Client: The target is ribosomal protein S18 acetylase RimI from Hymenobacter.

Target sequence: MFMTIRALQPHEVLQHMTSLAGLLQDSVANGSSVGFLPPVVPAVAYAFWQDVAAAMQNGHRVLLVAETDGIVLGTVQLDLVMKPNAPHRAEVMKLLVHSQARRRGIGRRLMYVIEEQARQHQRTTLVLDTRKGDPSERLYQSLGYTVAGSIPAYVYSANGSLDATVIYYKLLQ

Starting minibinder: SKAARKLANIMRLRDDTIFSNLSPAKKVKLLELAKKAAKKLAKQKGLSPIVKSFLPTALEAIDAFMALFRKQDREERRRQ

Backbone model:
């Protein structure tokens, strides 16, 4: 099974809307902390991706997809900081890999490509955060991200617990 | 895979620019066909877990859009 990773154009978000909505629904249903609590109904998922497409149209957001046979198996976004004193900074967000496609290196490949996108956009300071204790921490550490700190009581998880986030950064060469 | 490509085609039908230019009544008719194809695919043996996991989302989306376009069709006929 061949998989490709590429940046989408804003109009392509609509072309992949059902697959993207399904990926978000899968991620939230399987416990990912990505700003939603289960269940994520279609209208909510569509609104989220439409907002992403709008940010892409405005030049503030890069969306990468990992796809096979027309189905999106993973995504990651790069948010280009638009503050005049931070043109070198970007935030990596919403790394999603479908639960049935995990442990195939998709997340690592997405991160390699998003870092290349960051360099192409002259963004050398990358920042991200993830829920404390999530498997993604091991991925980011293996990619050379450094812990900047943690913030307790940051988000609610589906089980009702109030969980910390861990903030990571990486300085690209 | 053949099954993954069939599902992908079903999921993209509603998001295609050609589809967007159809009348509400024609959109409903095509979505009925897409729903029938998705249900047939759901009964197929040997579906990969990935394809199987997207089928509920595809069916739910089809139903939501059919409801929307049925409402639009009623509104267009009322104005005539």
């Amino acid at each position: 099974m061949f998989m490709t990773i590429r940046a989408l154009q804003p109009h392509e978000v609509l072309q992949h809307m059902t697959s993207l909505a399904g990926l978000l629904q899968d991620s939230v249903a399987n416990g990912s902390s990505v700003g939603f609590l289960p269940p994520v109904v279609p209208a909510v998922a569509y609104a989220f991706w439409q907002d992403v497409a709008a940010a892409m149209q405005n030049g503030h957001r890069v969306l990468l997809v990992a796809e096979t046979d027309g189905i999106v198996l993973g995504t990651v976004q790069l948010d280009l900081v638009m503050k005049p004193n931070a043109p070198h900074r970007a935030e990596v967000m919403k790394l999603l890999v479908h639960s049935q496609a995990r442990r195939r290196g998709i997340g690592r490949r997405l991160m390699y490509v998003i870092e290349e996108q960051a360099r192409q956009h002259q963004r050398t300071t990358l920042v991200l955060d993830t829920r404390k204790g999530d498997p993604s921490e091991r991925l980011y550490q293996s990619l050379g991200y450094t812990v900047a700190g943690s913030i307790p009581a940051y988000v609610y998880s589906a089980n009702g617990s109030l969980d910390a986030t861990v903030i990571y950064y990486k300085l690209l060469q | 895979s053949k099954a993954a490509r069939k599902l992908a085609n079903i999921m993209r039908l509603r998001d295609d620019t050609i589809f967007s230019n159809l009348s509400p009544a024609k959109k409903v008719k095509l979505l009925e066909l897409a729903k029938k194809a998705a249900k047939k695919l759901a009964k197929q043996k040997g579906l990969s877990p990935i394809v199987k996991s997207f089928l509920p989302t595809a069916l739910e989306a089809i139903d939501a859009f059919m409801a929307l376009f049925r409402k639009q069709d009623r509104e267009e006929r009322r104005r005539q």

Consultant: Every structure here, and every gain, loss or lack of change in binding, is computed rather than measured.

Client: Does the first step, D15S+T57N, make this a better binder?

Consultant: Binder Asp15, in helix 1, rests against target Leu14 and Gln15. Binder Thr57, in helix 3, touches target Gly22 and hydrogen-bonds to Gln25. The prediction is a worse binder, with no reliable placement on the target. Serine may be too short to replace aspartate, but the two mutations cannot be judged separately.

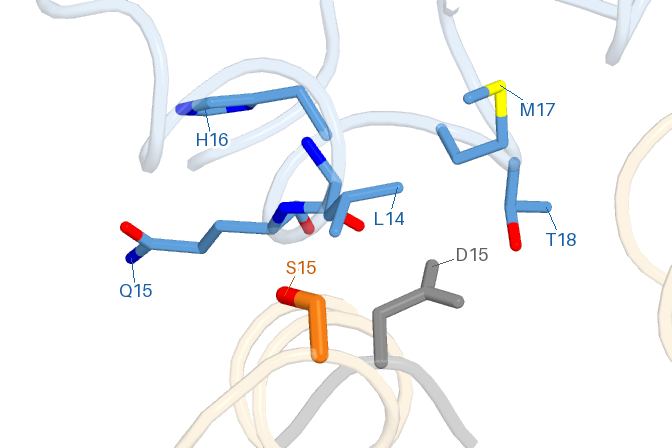
D15S is shown near target Leu14, Gln15 and Thr18, with the old side chain gray, the new one orange and target residues blue. In every panel, a dashed line is a polar contact in that particular model; the text follows the consensus of the predictions, so the two can differ.

Client: Which direction does binding move with F54Q+A61V?

Consultant: Binder Phe54, in helix 3, nestles among target Ser19, Gly22, Ile71 and His98, while binder loop residue Ala61 grazes target Thr18 and Tyr46. Predicted binding moves downward, and the docking is uncertain. Polar, flexible glutamine plausibly cannot replace the ring's broad nonpolar surface.

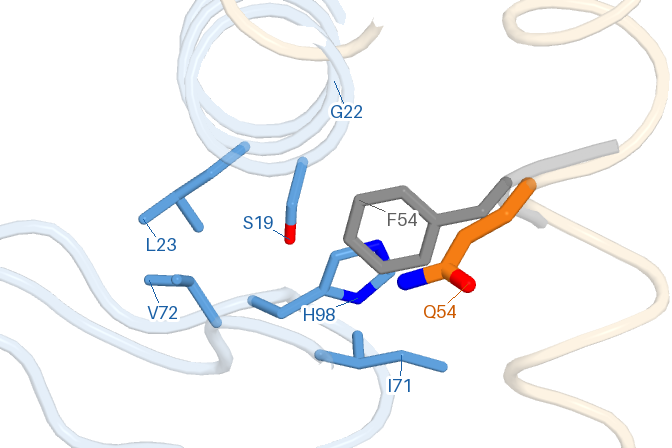
F54Q is overlaid on the earlier pose, near target Ser19, Gly22, Ile71 and His98.

Client: Is I50Q+T57N worse at binding than the running best?

Consultant: Binder Ile50, in helix 3, lies against target Leu73 and Gln100, and Thr57 meets target Gly22 and Gln25. The variant is predicted to be worse, with no dependable contacts. Losing the hydrophobic isoleucine-leucine pairing could be responsible.

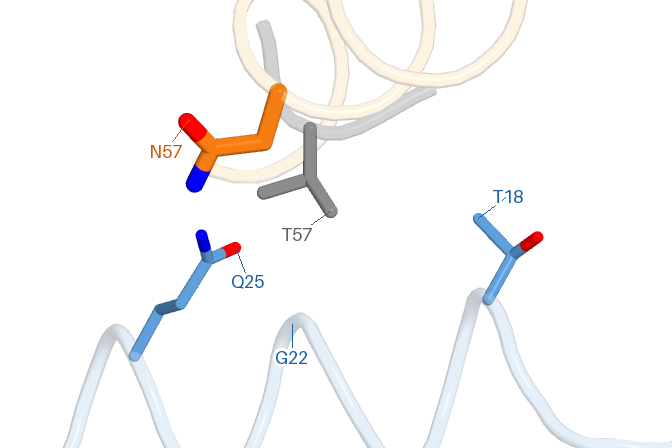
T57N is overlaid on the earlier pose, near target Thr18, Gly22 and Gln25.

Client: Does A4G+F65V tighten or loosen the modelled complex?

Consultant: Binder Ala4, in helix 1, touches target Asp69, and Phe65, in helix 4, brushes target Tyr46. The modelled complex loosens and its arrangement becomes doubtful. Both mutations remove surface and favor helices less, so either could contribute.

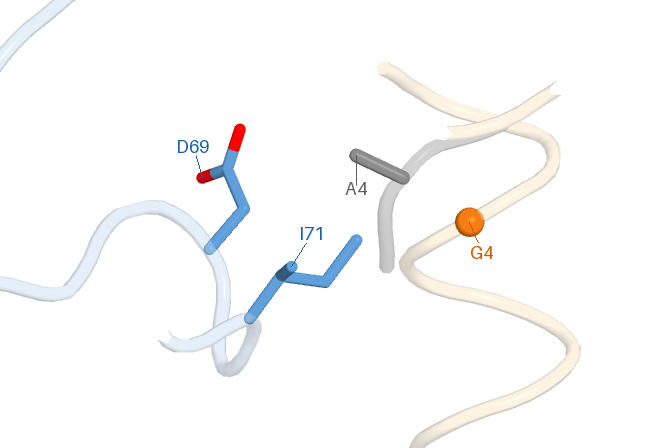
A4G is overlaid on the earlier pose, beside target Asp69 and Ile71.

Client: Does R5Y+S53V improve the binder?

Consultant: Binder Arg5, in helix 1, forms a salt bridge with target Asp69, and Ser53, in helix 3, hydrogen-bonds to target His98. The computed result is worse, without a settled binding position. Tyrosine lacks the charge and valine the hydroxyl, so both polar links are probably lost.

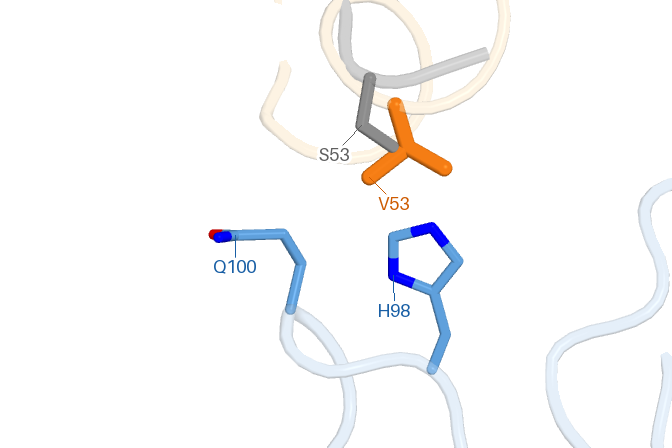
S53V is overlaid on the earlier pose, beside target His98 and Gln100.

Client: Which way does binding go with M11L+K26E?

Consultant: Binder Met11, in helix 1, lies over target Thr18 and Ser19, with a backbone hydrogen bond to Thr18. Binder Lys26, in helix 2, has no lasting target contact. Predicted binding goes down, and the placement is unreliable. Branched leucine may fit less well than flexible methionine, though the charge reversal could also matter.

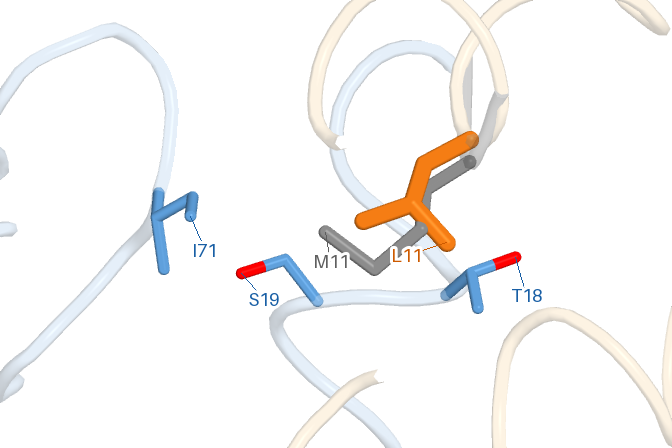
M11L is shown with target Thr18, Ser19 and Ile71.

Client: Is F54W+A61Y worse than the running best?

Consultant: Binder Phe54 occupies the patch around target Gly22 and Ile71, and Ala61 skims target Thr18 and Tyr46. It is worse in the prediction, which finds no convincing fit. Both replacements are larger, so crowding is possible.

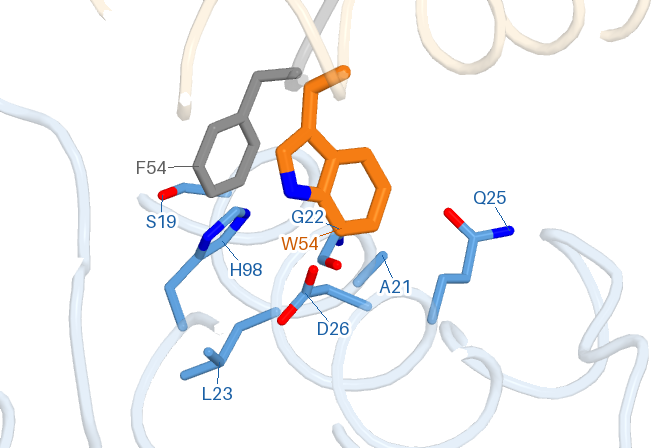
F54W is overlaid on the earlier pose, near target Ser19, Gly22, Gln25 and His98.

Client: Does M11S+E60V tighten or loosen the complex?

Consultant: Binder Met11 covers target Thr18 and Ser19, and binder loop residue Glu60 leans on target Pro42. The computed complex loosens, leaving the new contacts uncertain. Small, polar serine probably cannot cover the surface that methionine does, but valine's share is unknown.

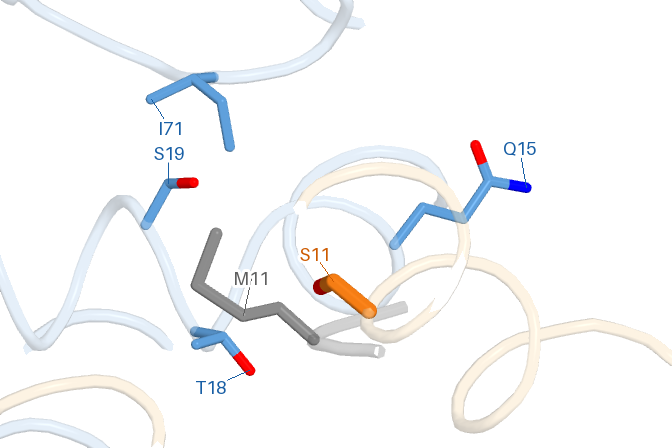
M11S is shown with target Gln15, Thr18, Ser19 and Ile71.

Client: Does S1K+R5Y make a better binder?

Consultant: Both original binder residues hold target Asp69, terminal Ser1 through a backbone hydrogen bond and Arg5 through its salt bridge. The prediction is a worse binder with no trustworthy docking. Both R5Y variants fall behind, suggesting that the charge pair matters, although neither isolates it.

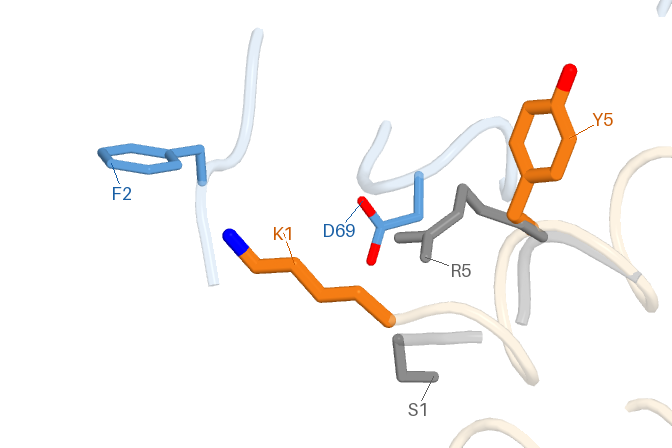
S1K+R5Y is shown with target Phe2 and Asp69.

Client: Where does S1H+T57H take binding?

Consultant: Binder Ser1 bonds to target Asp69, and Thr57 sits against target Gly22 while bonding to Gln25. Predicted binding heads downward, with the placement unresolved. A histidine ring at 57 may be too bulky to preserve that hydrogen bond.

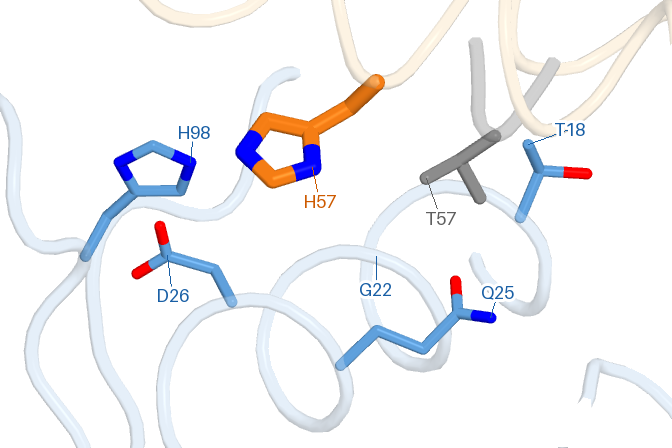
T57H is shown with target Thr18, Gly22, Gln25 and Asp26.

Client: Is A8R+E60M worse than the running best?

Consultant: Binder Ala8, in helix 1, sits against target Gly70, and Glu60 against target Pro42. The variant is computed to be worse, and its contacts are unclear. Alanine lets a helix approach the target's backbone closely, which arginine might prevent.

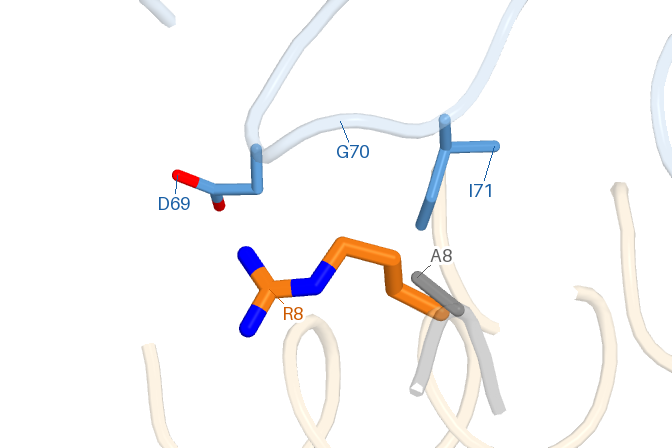
A8R is shown with target Asp69, Gly70 and Ile71.

Client: In the model, does A8Y+M11Q tighten or loosen the complex?

Consultant: Binder Ala8 meets target Gly70, and Met11 meets target Thr18 and Ser19. The modelled complex loosens and has no credible arrangement. Bulk at 8 or polarity at 11 could explain it. The starting design remains the running best.

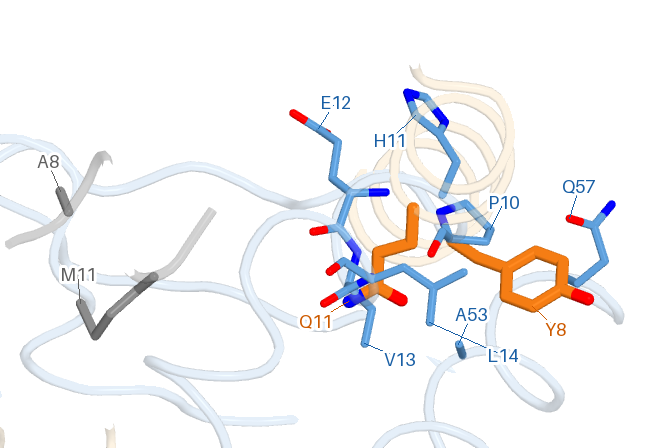
A8Y+M11Q is overlaid on the earlier pose, with target Pro10 through Leu14, Ala53 and Gln57 drawn.

Client: Does F54W+E60K improve the binder?

Consultant: Binder Phe54 contacts target Ser19, Gly22, Ile71 and His98, and Glu60 contacts target Pro42. Predicted binding is worse, again without secure placement. Tryptophan now fares poorly with different partners, hinting that it is too large, though the charge reversal at 60 may contribute.

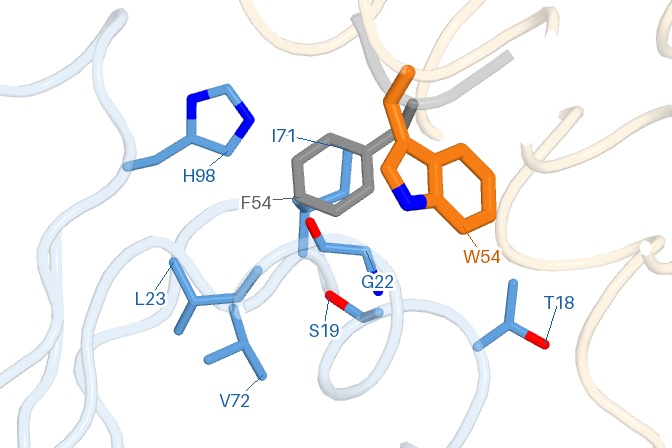
F54W is overlaid on the earlier pose, among target Ser19, Gly22, Ile71 and His98.

Client: Which direction does binding move with T57N+E60Q?

Consultant: Binder Thr57 touches target Gly22 and bonds to Gln25, while Glu60 rests on target Pro42. Predicted binding moves upward, and both mutations enter the running best. Binder Asn57 keeps threonine's contacts, Gln60 lightly brushes target Gln25 and Pro42, and Ala61 settles against target Thr18.

Neutral amides both donate and accept hydrogen bonds, which may suit target Gln25, but neither mutation earns the credit alone. Since Asn57 is acceptable here, suspicion for the earlier losses shifts toward D15S and I50Q.

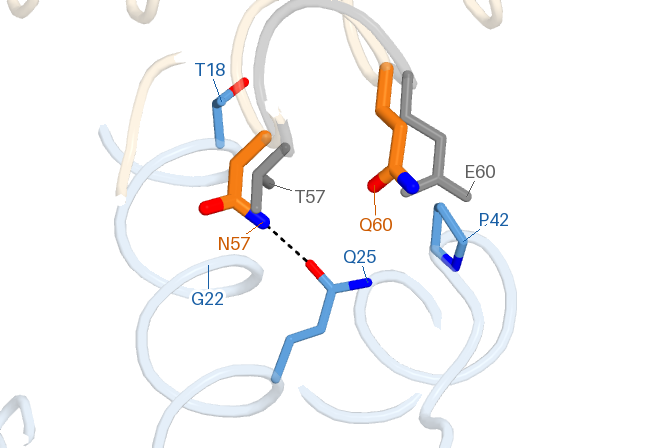
T57N+E60Q is shown with target Thr18, Gly22, Gln25 and Pro42.

Client: Is L30G+A37K worse than this running best?

Consultant: Binder Leu30 and Ala37 lie in helix 2, and neither steadily touches the target. The variant is predicted to be worse and cannot be placed reliably. Interface contacts do not explain this.

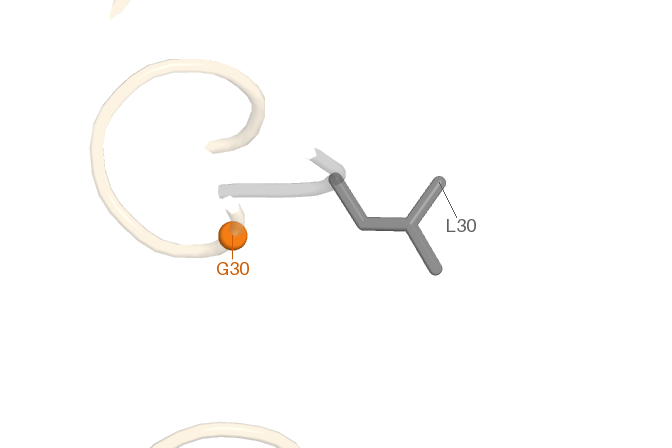
L30G is shown, with no target residue near enough to draw.

Client: Does N9A+L30G tighten or loosen the complex?

Consultant: Binder Asn9, in helix 1, lacks a persistent target contact, as does Leu30. The modelled complex tightens greatly, and both mutations are carried forward. Neither new residue engages the target, but binder Arg14 now lies against target Thr18 and hydrogen-bonds to Tyr46, while binder Asp15 bonds to the backbone of target Met17. Binder Asn57 and Ala61 lose their packing against target Gly22 and Thr18, respectively.

The effect appears indirect, perhaps because alanine stabilizes helix 1 or the helices shift. L30G appears in both a loss and a gain, so its own contribution is unclear.

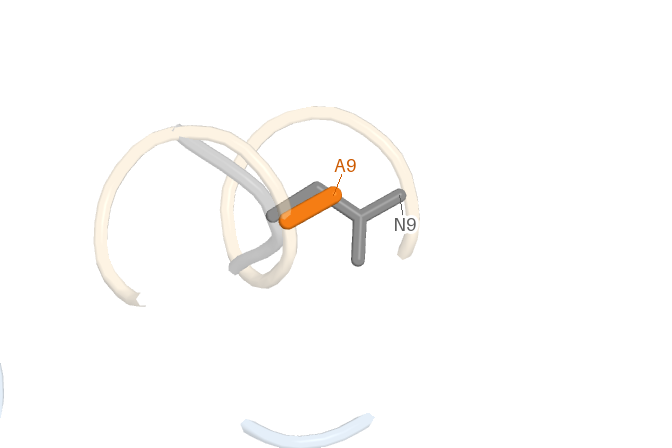
N9A is shown, with no target residue within drawing range.

Client: Does E32Q+Q44E make this a better binder?

Consultant: Binder Glu32, in helix 2, and Gln44, in a loop, have no sustained target contact. The prediction is a far worse binder, so neither mutation is kept. The replacements also stay off the target, although binder Leu7 gains contact with target Ile71. The contacts do not account for the loss; relocating a negative charge might disturb the binder itself.

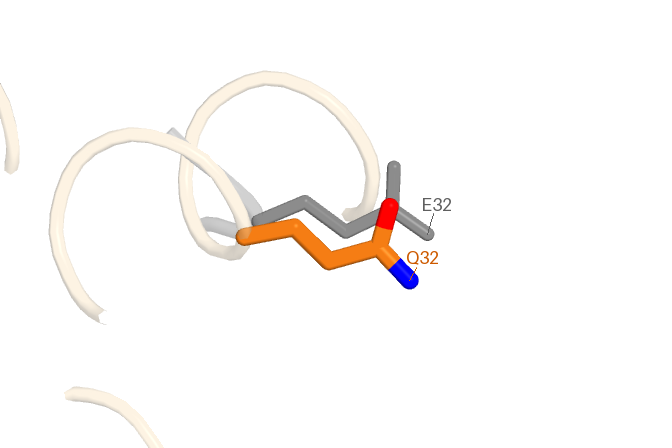
E32Q is shown, with no target residue close enough to include.

Client: Which design is best overall?

Consultant: It carries N9A+L30G+T57N+E60Q, has a confidently modelled interface and is predicted to bind far better than the start.

Final sequence: SKAARKLAAIMRLRDDTIFSNLSPAKKVKGLELAKKAAKKLAKQKGLSPIVKSFLPNALQAIDAFMALFRKQDREERRRQ

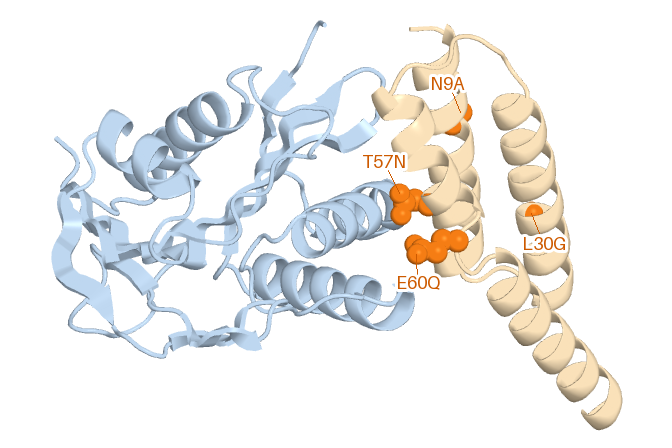
The whole final complex shows the target in pale blue and the binder in pale orange, with side chains that differ from the start as orange spheres.

Client: What does this target want from a binder?

Consultant: Along binder helix 1, the predictions favor positive Arg5 opposite target Asp69, small alanines at 4 and 8 against the target's Asp69-Gly70 loop, and flexible, nonpolar Met11 over target Thr18, Ser19 and Ile71. Binder Arg14 and Asp15 supply hydrogen bonds around target Met17, Thr18 and Tyr46, while binder Phe19 covers target Leu14 and Met17.

From binder helix 3 onward, they favor hydrophobic Ile50 against target Leu73, the Ser53 hydroxyl for target His98, and a phenylalanine-sized ring at 54. Neutral amides at 57 and 60 bond to target Gln25, and binder Phe65 rests on target Tyr46.

They disfavor variants that add bulk at 8, replace Met11 or Phe54, or remove the charge at 5, though paired mutations make each preference an inference. Positions off the interface also deserve care, since the largest predicted gain and loss both arise there.